# Mutating a minibinder against a PadR-family regulator

The target, a PadR-family transcriptional regulator from Crocosphaera watsonii: MLNSEIILQKGRPNKKLYSITEEGKMELQEWMNQKSEPAVMREDLLVKVRAGGLVNPDIIVQELTHRRQVHKENLTRYQQKEKDYLKKIDSLTPSDYCLYLTLKRGIGFQNQWIEWCDEALEYFNGLKP

The starting binder, a 63-residue miniprotein: NEEEEKKKVKKAVEKVKDKVVEKGKSSLSSDEKKLLYLIMVIILNGDDPDENFFLIEFYVQQM

Predicted starting complex, target first:
Amino acid sequence: MLNSEIILQKGRPNKKLYSITEEGKMELQEWMNQKSEPAVMREDLLVKVRAGGLVNPDIIVQELTHRRQVHKENLTRYQQKEKDYLKKIDSLTPSDYCLYLTLKRGIGFQNQWIEWCDEALEYFNGLKP
Amino acid sequence: NEEEEKKKVKKAVEKVKDKVVEKGKSSLSSDEKKLLYLIMVIILNGDDPDENFFLIEFYVQQM
Repeated sequence: MLNSEIILQKGRPNKKLYSITEEGKMELQEWMNQKSEPAVMREDLLVKVRAGGLVNPDIIVQELTHRRQVHKENLTRYQQKEKDYLKKIDSLTPSDYCLYLTLKRGIGFQNQWIEWCDEALEYFNGLKP
Repeated sequence: NEEEEKKKVKKAVEKVKDKVVEKGKSSLSSDEKKLLYLIMVIILNGDDPDENFFLIEFYVQQM
């Protein structure tokens, strides 16, 4: 799969260089030919929201607020990286554009969570006296 | 902080690379094999690992 080589460096920690074996290239190609299924989502927050009618709404609001902040921080980091791609959008190689497509999916993921959190927060905040 | 999170991600990547070199692919869990495929794609593209950090982080966080 991989080979490693240790490079001795004066005054610095040793460096490992990795390379792909021919077996590794064949394994990757075989895997690329297989269809990947969507990931199975196991999300505690959905279970907690489903139980929201059984608990003090403040508990759910606190959890949703925390989760929203996590996704907002991720979104900010991803959007900053997107700016780098947008500056060079017309000159991206196909390989770079493929990586950019994965970033766009990540941005969409964070936005989708934030939007859902905001909708849920609106509901649960409306239940408070 | 961001620096500590980067160290955790890099450590996870090095662990998978070392495991497959030392013990072969059968030593890897299903999630570790998926991370290995990403590592191989990065190597084949000749990429700077920092360019792929977001995707690496995404995979490591799901393990």

The site spans the target's N-terminal and strand residues (M1 to S4, K16 to I20), a helical stretch from G24 to W31, and a further helical patch including R77, Y78, K81, L99 and T102. Broadly, binder helix 1 meets the strands, helix 2 lies across target I20 and L28, and helix 3 covers the further patch.

All structures and binding effects described here are computed, not measured. Each step mutates the current lead, initially the starting binder.

## Step 1: V21F, K25Y, Y37R

Problem: Would this variant bind better or worse than the current lead?

Solution: Worse, by prediction. Binder F21 loses valine's contacts with target L2 and N3, Y25 cannot keep lysine's salt bridge to target E27, and R37 retains only target W31, giving up E27 and L28. Any of these losses could matter. The lead stays.

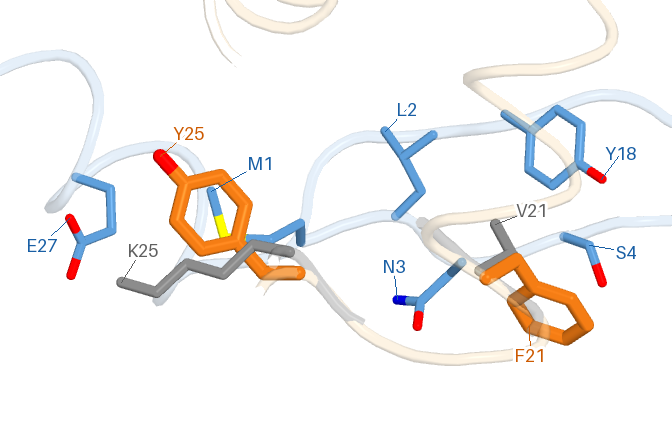
V21F and K25Y near target L2, Y18 and E27, with old side chains gray, new ones orange and target residues blue. Each close-up shows one of several predicted models, with close polar atoms joined by dashes; the description keeps to bonds found in a majority of the models.

## Step 2: N45L, D47A, E51D

Problem: Do these mutations make a better binder?

Solution: No, predicted binding is about the same, and they are dropped. Binder L45 cannot form asparagine's hydrogen bond to target S95, which therefore seems dispensable. Positions 47 and 51 contribute little contact before or after.

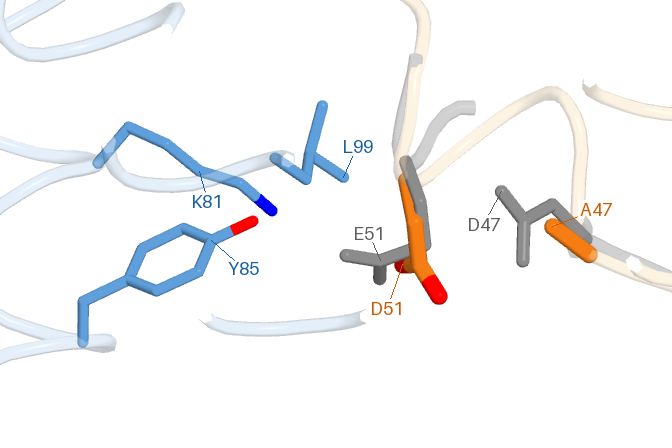
E51D and D47A, with target K81, Y85 and L99.

## Step 3: N45F, E57Q

Problem: After these mutations, how well does the binder bind?

Solution: Probably about as well as before, the prediction says. Binder F45 only grazes target S95, while neutral Q57 trades a salt bridge with target R77 for a hydrogen bond to Y78. Neither mutation is kept.

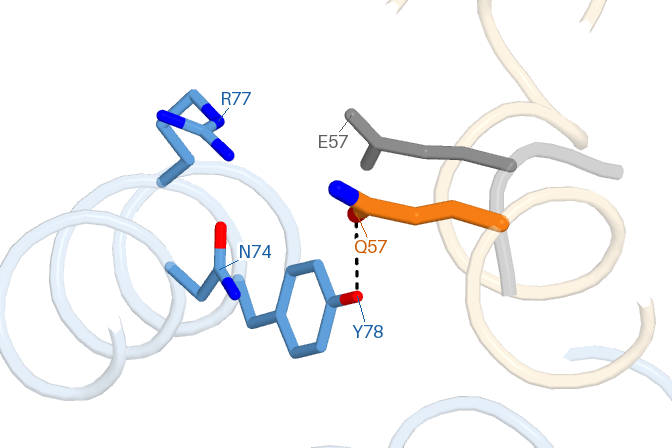
E57Q beside target N74, R77 and Y78.

## Step 4: I43Y, D50S

Problem: Would this pair strengthen or weaken binding?

Solution: Neither, as modelled. Tyrosine at binder position 43 rests against target I20 just as isoleucine does, so the ring appears to add little. Position 50 has no lasting target contact in either form. The lead is unchanged.

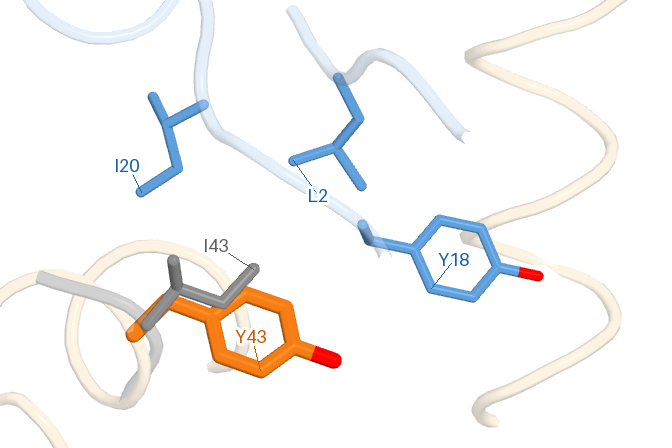
I43Y with target L2, Y18 and I20.

## Step 5: L36F, N52W, E57D

Problem: Does this trio improve the binder?

Solution: No, computed binding is much the same. Binder F36 keeps target M1 but loses L2, and W52 meets target L99 as asparagine does. D57 keeps the salt bridge to target R77 and adds a hydrogen bond to Y78. Gains and losses may cancel, and nothing carries forward.

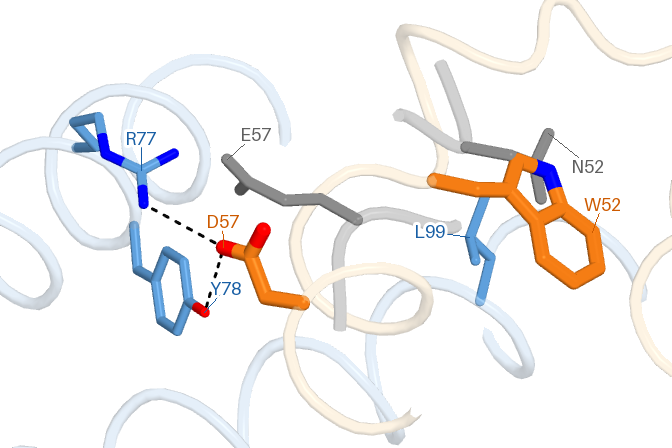
E57D and N52W near target R77, Y78 and L99.

## Step 6: D18W, V21E, N52F

Problem: How well does the binder bind with these in place?

Solution: Less well, by prediction, so the lead stands. Binder W18 forfeits aspartate's salt bridge to target K16 and hydrogen bond to Y18. Charged E21 leaves the strand surface that valine covers. F52 still touches target L99, so the helix 1 losses are the likelier cause.

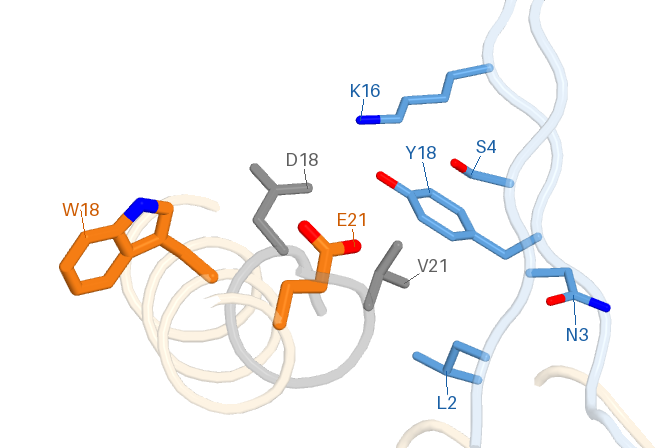
V21E and D18W facing target L2, S4, K16 and Y18.

## Step 7: K25I, K34R, E57K

Problem: Would this variant bind better or worse than the current lead?

Solution: Better, by prediction, and it becomes the current lead. Binder I25, in a loop, gives up the salt bridge to target E27 but still lies against M1 and E27. R34 stays off the interface, and K57 replaces attraction to target R77 with a nearby positive charge. The contacts do not explain the gain, though both salt bridges appear expendable.

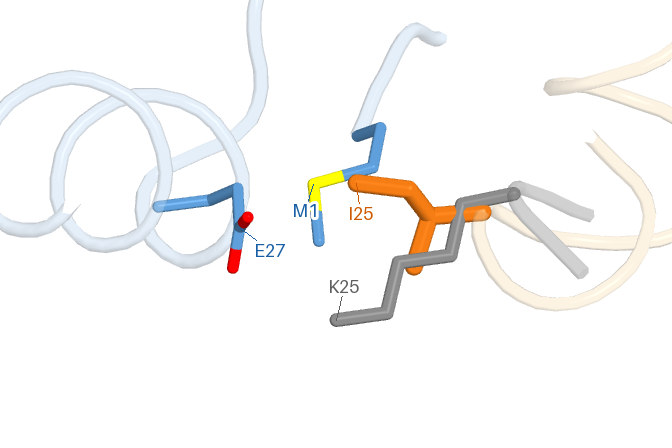
K25I beside target M1 and E27.

## Step 8: K17R, L55M

Problem: Do these conservative swaps make a better binder?

Solution: No, a far worse one in the prediction, and both are discarded. Binder R17 keeps target Y18 but loses L2, while M55 still meets target T102. The binder shifts, breaking the bonds from its D18 to target K16 and Y18. Arginine's bulkier tip may fit poorly, but M55 could share the blame.

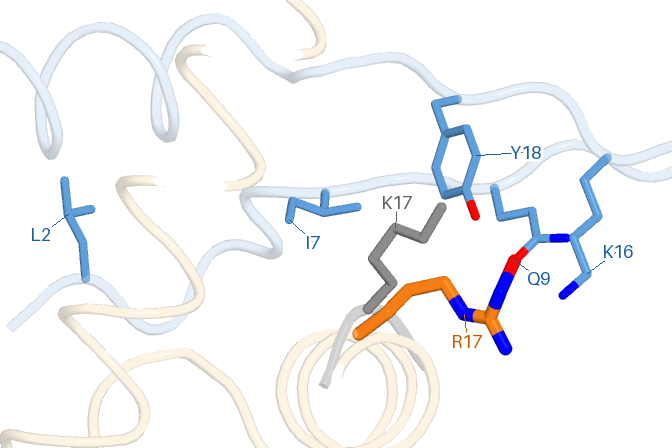
K17R among target L2, K16 and Y18.

## Step 9: E14W, E51W, N52L

Problem: After these mutations, how well does the binder bind?

Solution: Probably less well, the model indicates. Binder W14 replaces a hydrogen bond to target Y18 with packing against K16 and Y18. W51 reaches target Y85 and L99, and L52 keeps L99. The added nonpolar contact does not pay, perhaps because useful charges are removed. The lead stays.

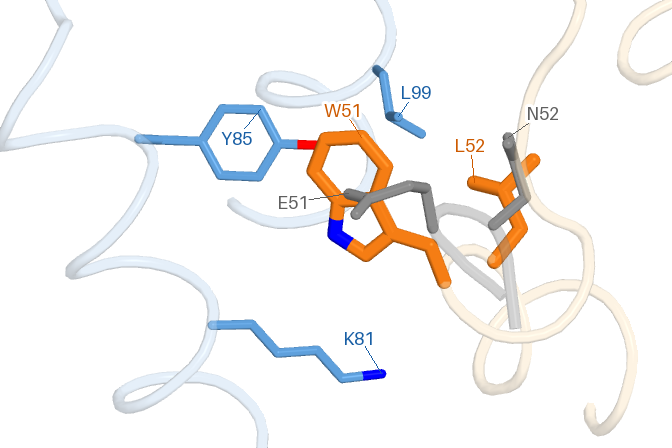
E51W and N52L near target K81, Y85 and L99.

## Step 10: I43M, D47V, E51W

Problem: Would these mutations help or hurt binding?

Solution: They are predicted to hurt, and are dropped. Binder M43 spreads from target I20 to L2, Y18 and S19, and V47 removes a negative charge near target D96. W51 nestles among target Y78, L99, T102 and L103, hydrogen-bonding to T102. Binder E14 loses its bond to target Y18, but otherwise the contacts look favorable and leave the decline unexplained.

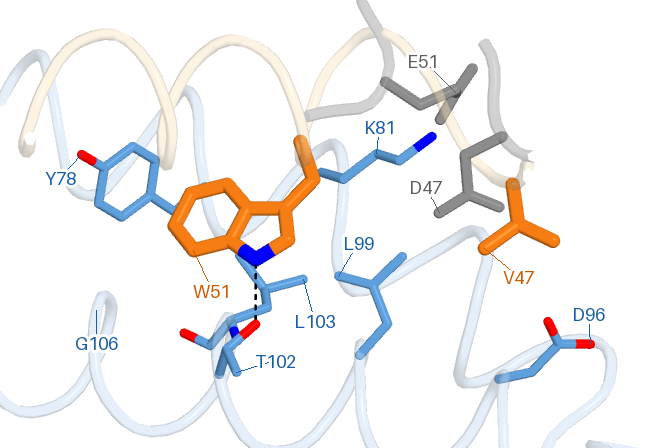
E51W and D47V near target Y78, D96, L99 and T102, with the old binder laid onto the new pose.

## Step 11: K17W, D18P, M40L

Problem: Does this combination make a better binder?

Solution: No, a far worse one by prediction, with no reliable placement on the target. New contacts therefore cannot be read. Proline removes the carboxylate that binds target K16 and Y18 and may disrupt helix 1. Tryptophan adds bulk next door, and branched leucine may not match methionine's fit against target I20, G24 and L28. All are rejected.

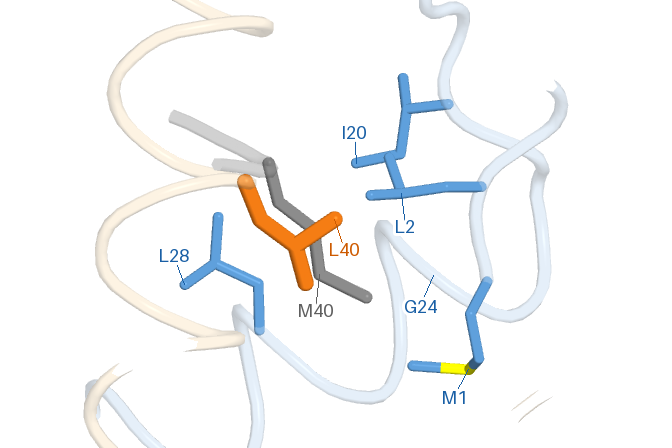
M40L with target M1, I20, G24 and L28.

## Step 12: K17A, N45F, E51D

Problem: How well does the binder bind after these changes?

Solution: Better than before, as computed, making this the current lead. Small A17 releases target L2 but keeps Y18, and F45 gives up the hydrogen bond to target S95. Binder D51 now forms a salt bridge with target K81 and contacts L99, while binder E2 pairs with target R77. N45F and E51D each appeared in a neutral step, so K17A or the new context may matter, but no mutation is isolated.

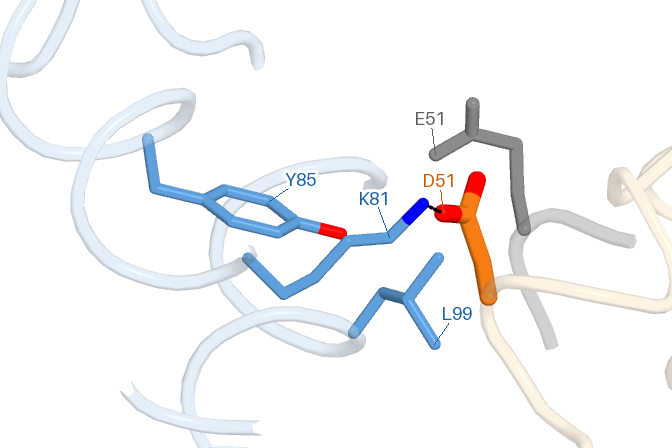
E51D beside target K81, Y85 and L99.

## Step 13: Y37L, M40T, F54L

Problem: Would this variant bind better or worse than the current lead?

Solution: Far worse, by prediction, and it is set aside. Binder L37 loses target L28 and the hydrogen bond to E27, T40 no longer reaches target G24, and L54 keeps target Y78 but loses G106. Shrinking these side chains together probably leaves the interface underfilled.

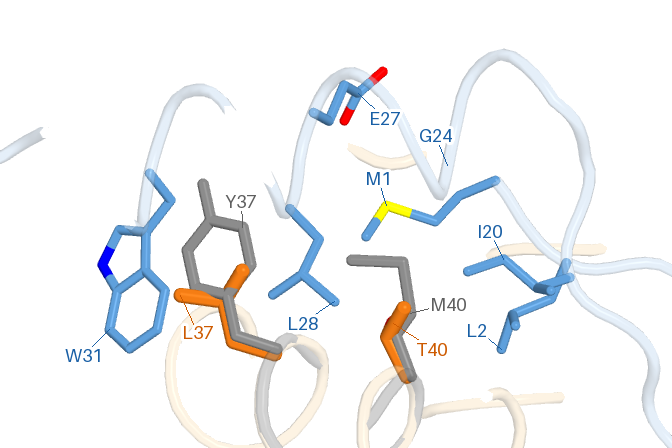
M40T and Y37L against target I20, G24, E27, L28 and W31.

## Step 14: N1S, I42M, N52A

Problem: Do these mutations improve the binder?

Solution: No, modelled binding is no different, and the lead stays. Binder positions 1 and 42 remain off the interface, and position 52 only brushes target L99 either way. The salt bridge from binder E2 to target R77 disappears without evident cost.

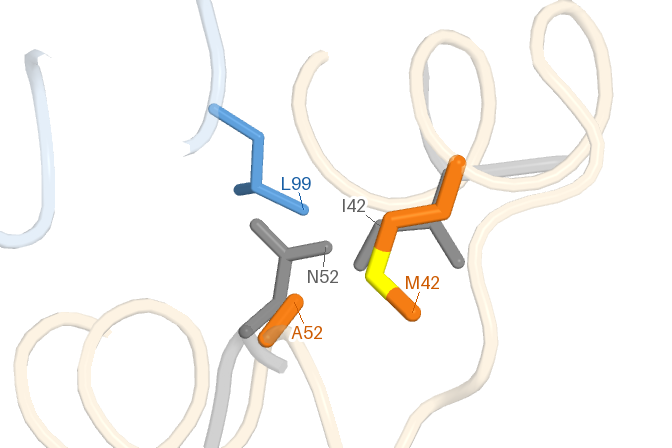
N52A and I42M, with target L99.

## Step 15: D18R, D50N

Problem: After this pair, how well does the binder bind?

Solution: Less well, the prediction says, so neither is kept. Charge reversal at binder position 18 removes the salt bridge to target K16 and the hydrogen bond to Y18. Position 50 only skims target K81 before and after, making D18R the likelier cause.

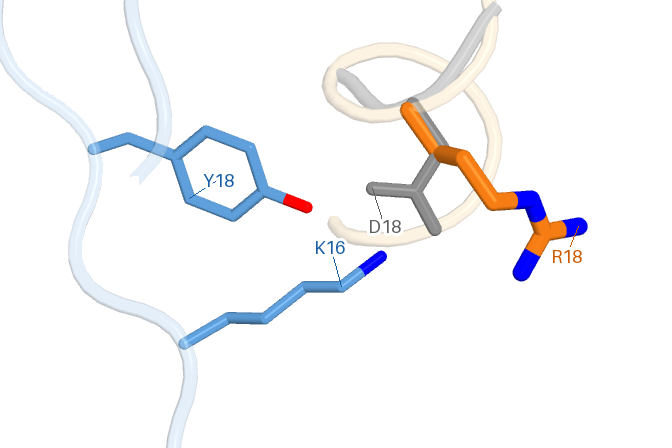
D18R facing target K16 and Y18.

## Step 16: D31N, I56L

Problem: Would this variant bind better or worse than the current lead?

Solution: Better, by prediction, and it takes over as lead. Neither binder position, in helices 2 and 3, holds a target contact before or after. An effect on the binder's own fold or charge is possible, but the contacts offer no explanation.

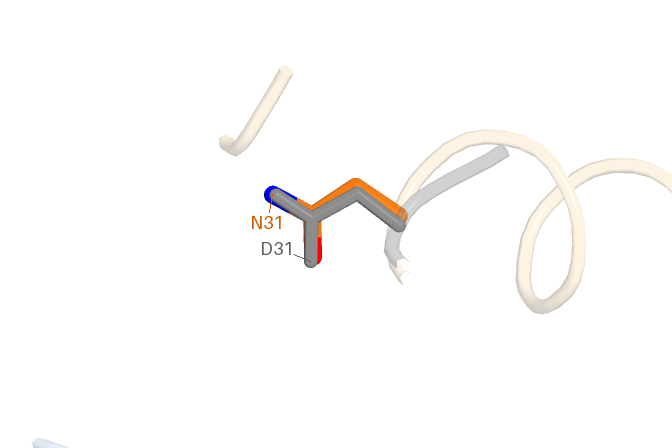
D31N, with no target residue near enough to draw.

## Step 17: V20Q, V41F, F54Y

Problem: Does this trio make a better binder?

Solution: No, a far worse one as computed, and it is discarded. Binder Q20 adds a hydrogen bond to the backbone of target L2, and Y54 adds bonds to target T102 and the L99 backbone. F41 nearly loses valine's contact with target L28. Burying polar groups may cost more than their bonds repay, or F41 may be too large.

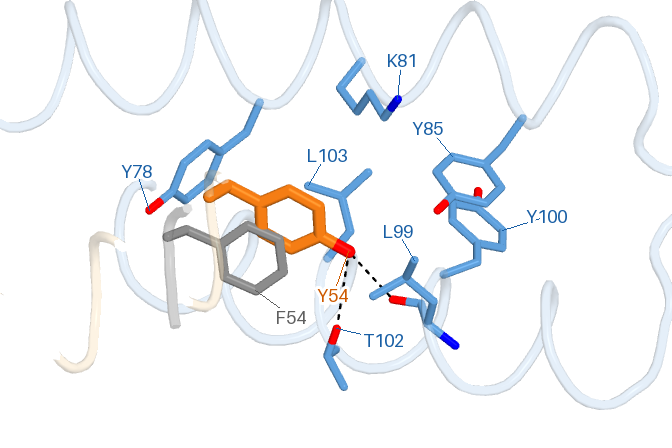
F54Y among target Y78, L99, T102 and L103.

## Step 18: E2Q, A17P, L55M

Problem: With these mutations, how well does the binder bind?

Solution: Probably less well, according to the model. Binder Q2 reduces the salt bridge with target R77 to a hydrogen bond. P17 still touches target Y18 but may distort helix 1. M55 keeps target T102, yet this is its second appearance in a declining variant. The lead stands.

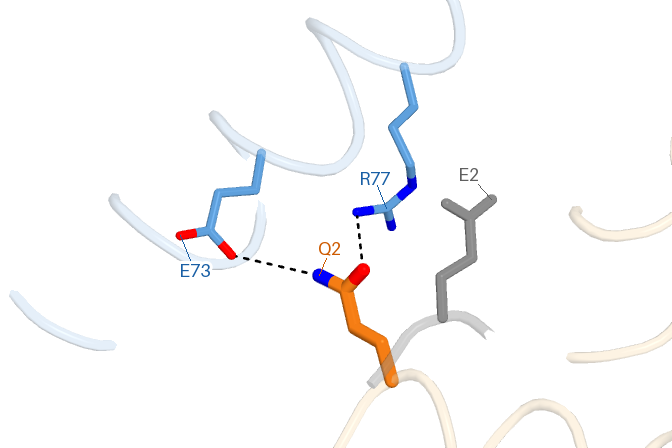
E2Q near target E73 and R77.

## Step 19: K33M, F54I

Problem: Would this pair strengthen or weaken binding?

Solution: It is predicted to weaken it, and is dropped. Binder position 33 scarcely meets target E27 either way. I54 keeps target Y78 but loses T102 and L103, suggesting that isoleucine cannot span this patch as the phenyl ring does.

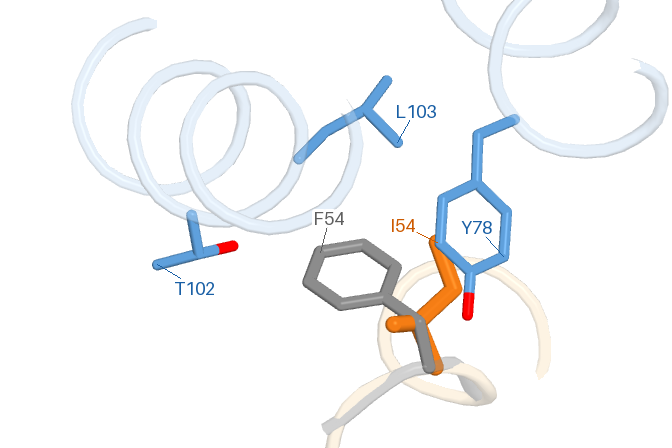
F54I with target Y78, T102 and L103.

## The final design

The best design is the lead from step 16: NEEEEKKKVKKAVEKVADKVVEKGISSLSSNEKRLLYLIMVIILFGDDPDDNFFLLKFYVQQM

It carries K17A, K25I, D31N, K34R, N45F, E51D, I56L and E57K. Its predicted binding is far better than the starting binder's, and its interface is modelled with confidence.

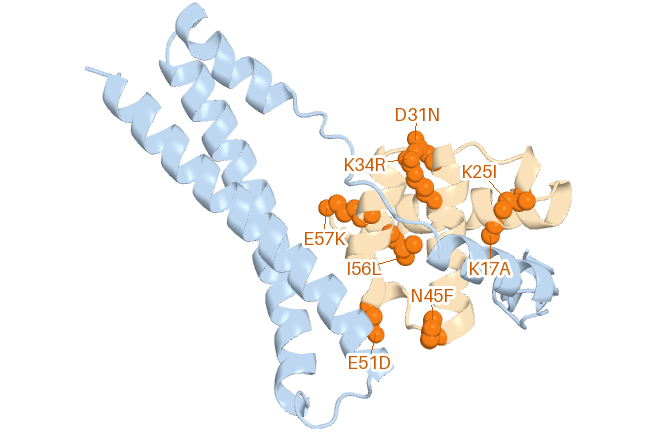
The final complex, with the target pale blue, the binder pale orange and side chains that differ from the start as orange spheres.

## What this target wants

Mutations came in groups, so preferences at single positions are inferences. On helix 1, the predictions favor binder D18 pairing with target K16 and Y18, a small residue at 17, and compact, nonpolar V20 and V21 against the target's N-terminus. Isoleucine suits the following loop at 25.

On helix 2, they favor aromatic, hydrogen-bonding Y37 against target E27, L28 and W31, with long, flexible M40 and small V41 covering the surface around target L28. On helix 3, they favor F54 spanning target Y78, T102 and L103, leucine at 55, and a short acid at 51 near target K81. Binder positions 45, 52 and 57 appear tolerant.

The predictions argue against replacing D18 or F54, putting proline in helix 1, enlarging position 17, or placing tryptophan at 51. Extra contacts and hydrogen bonds alone do not reliably improve predicted binding.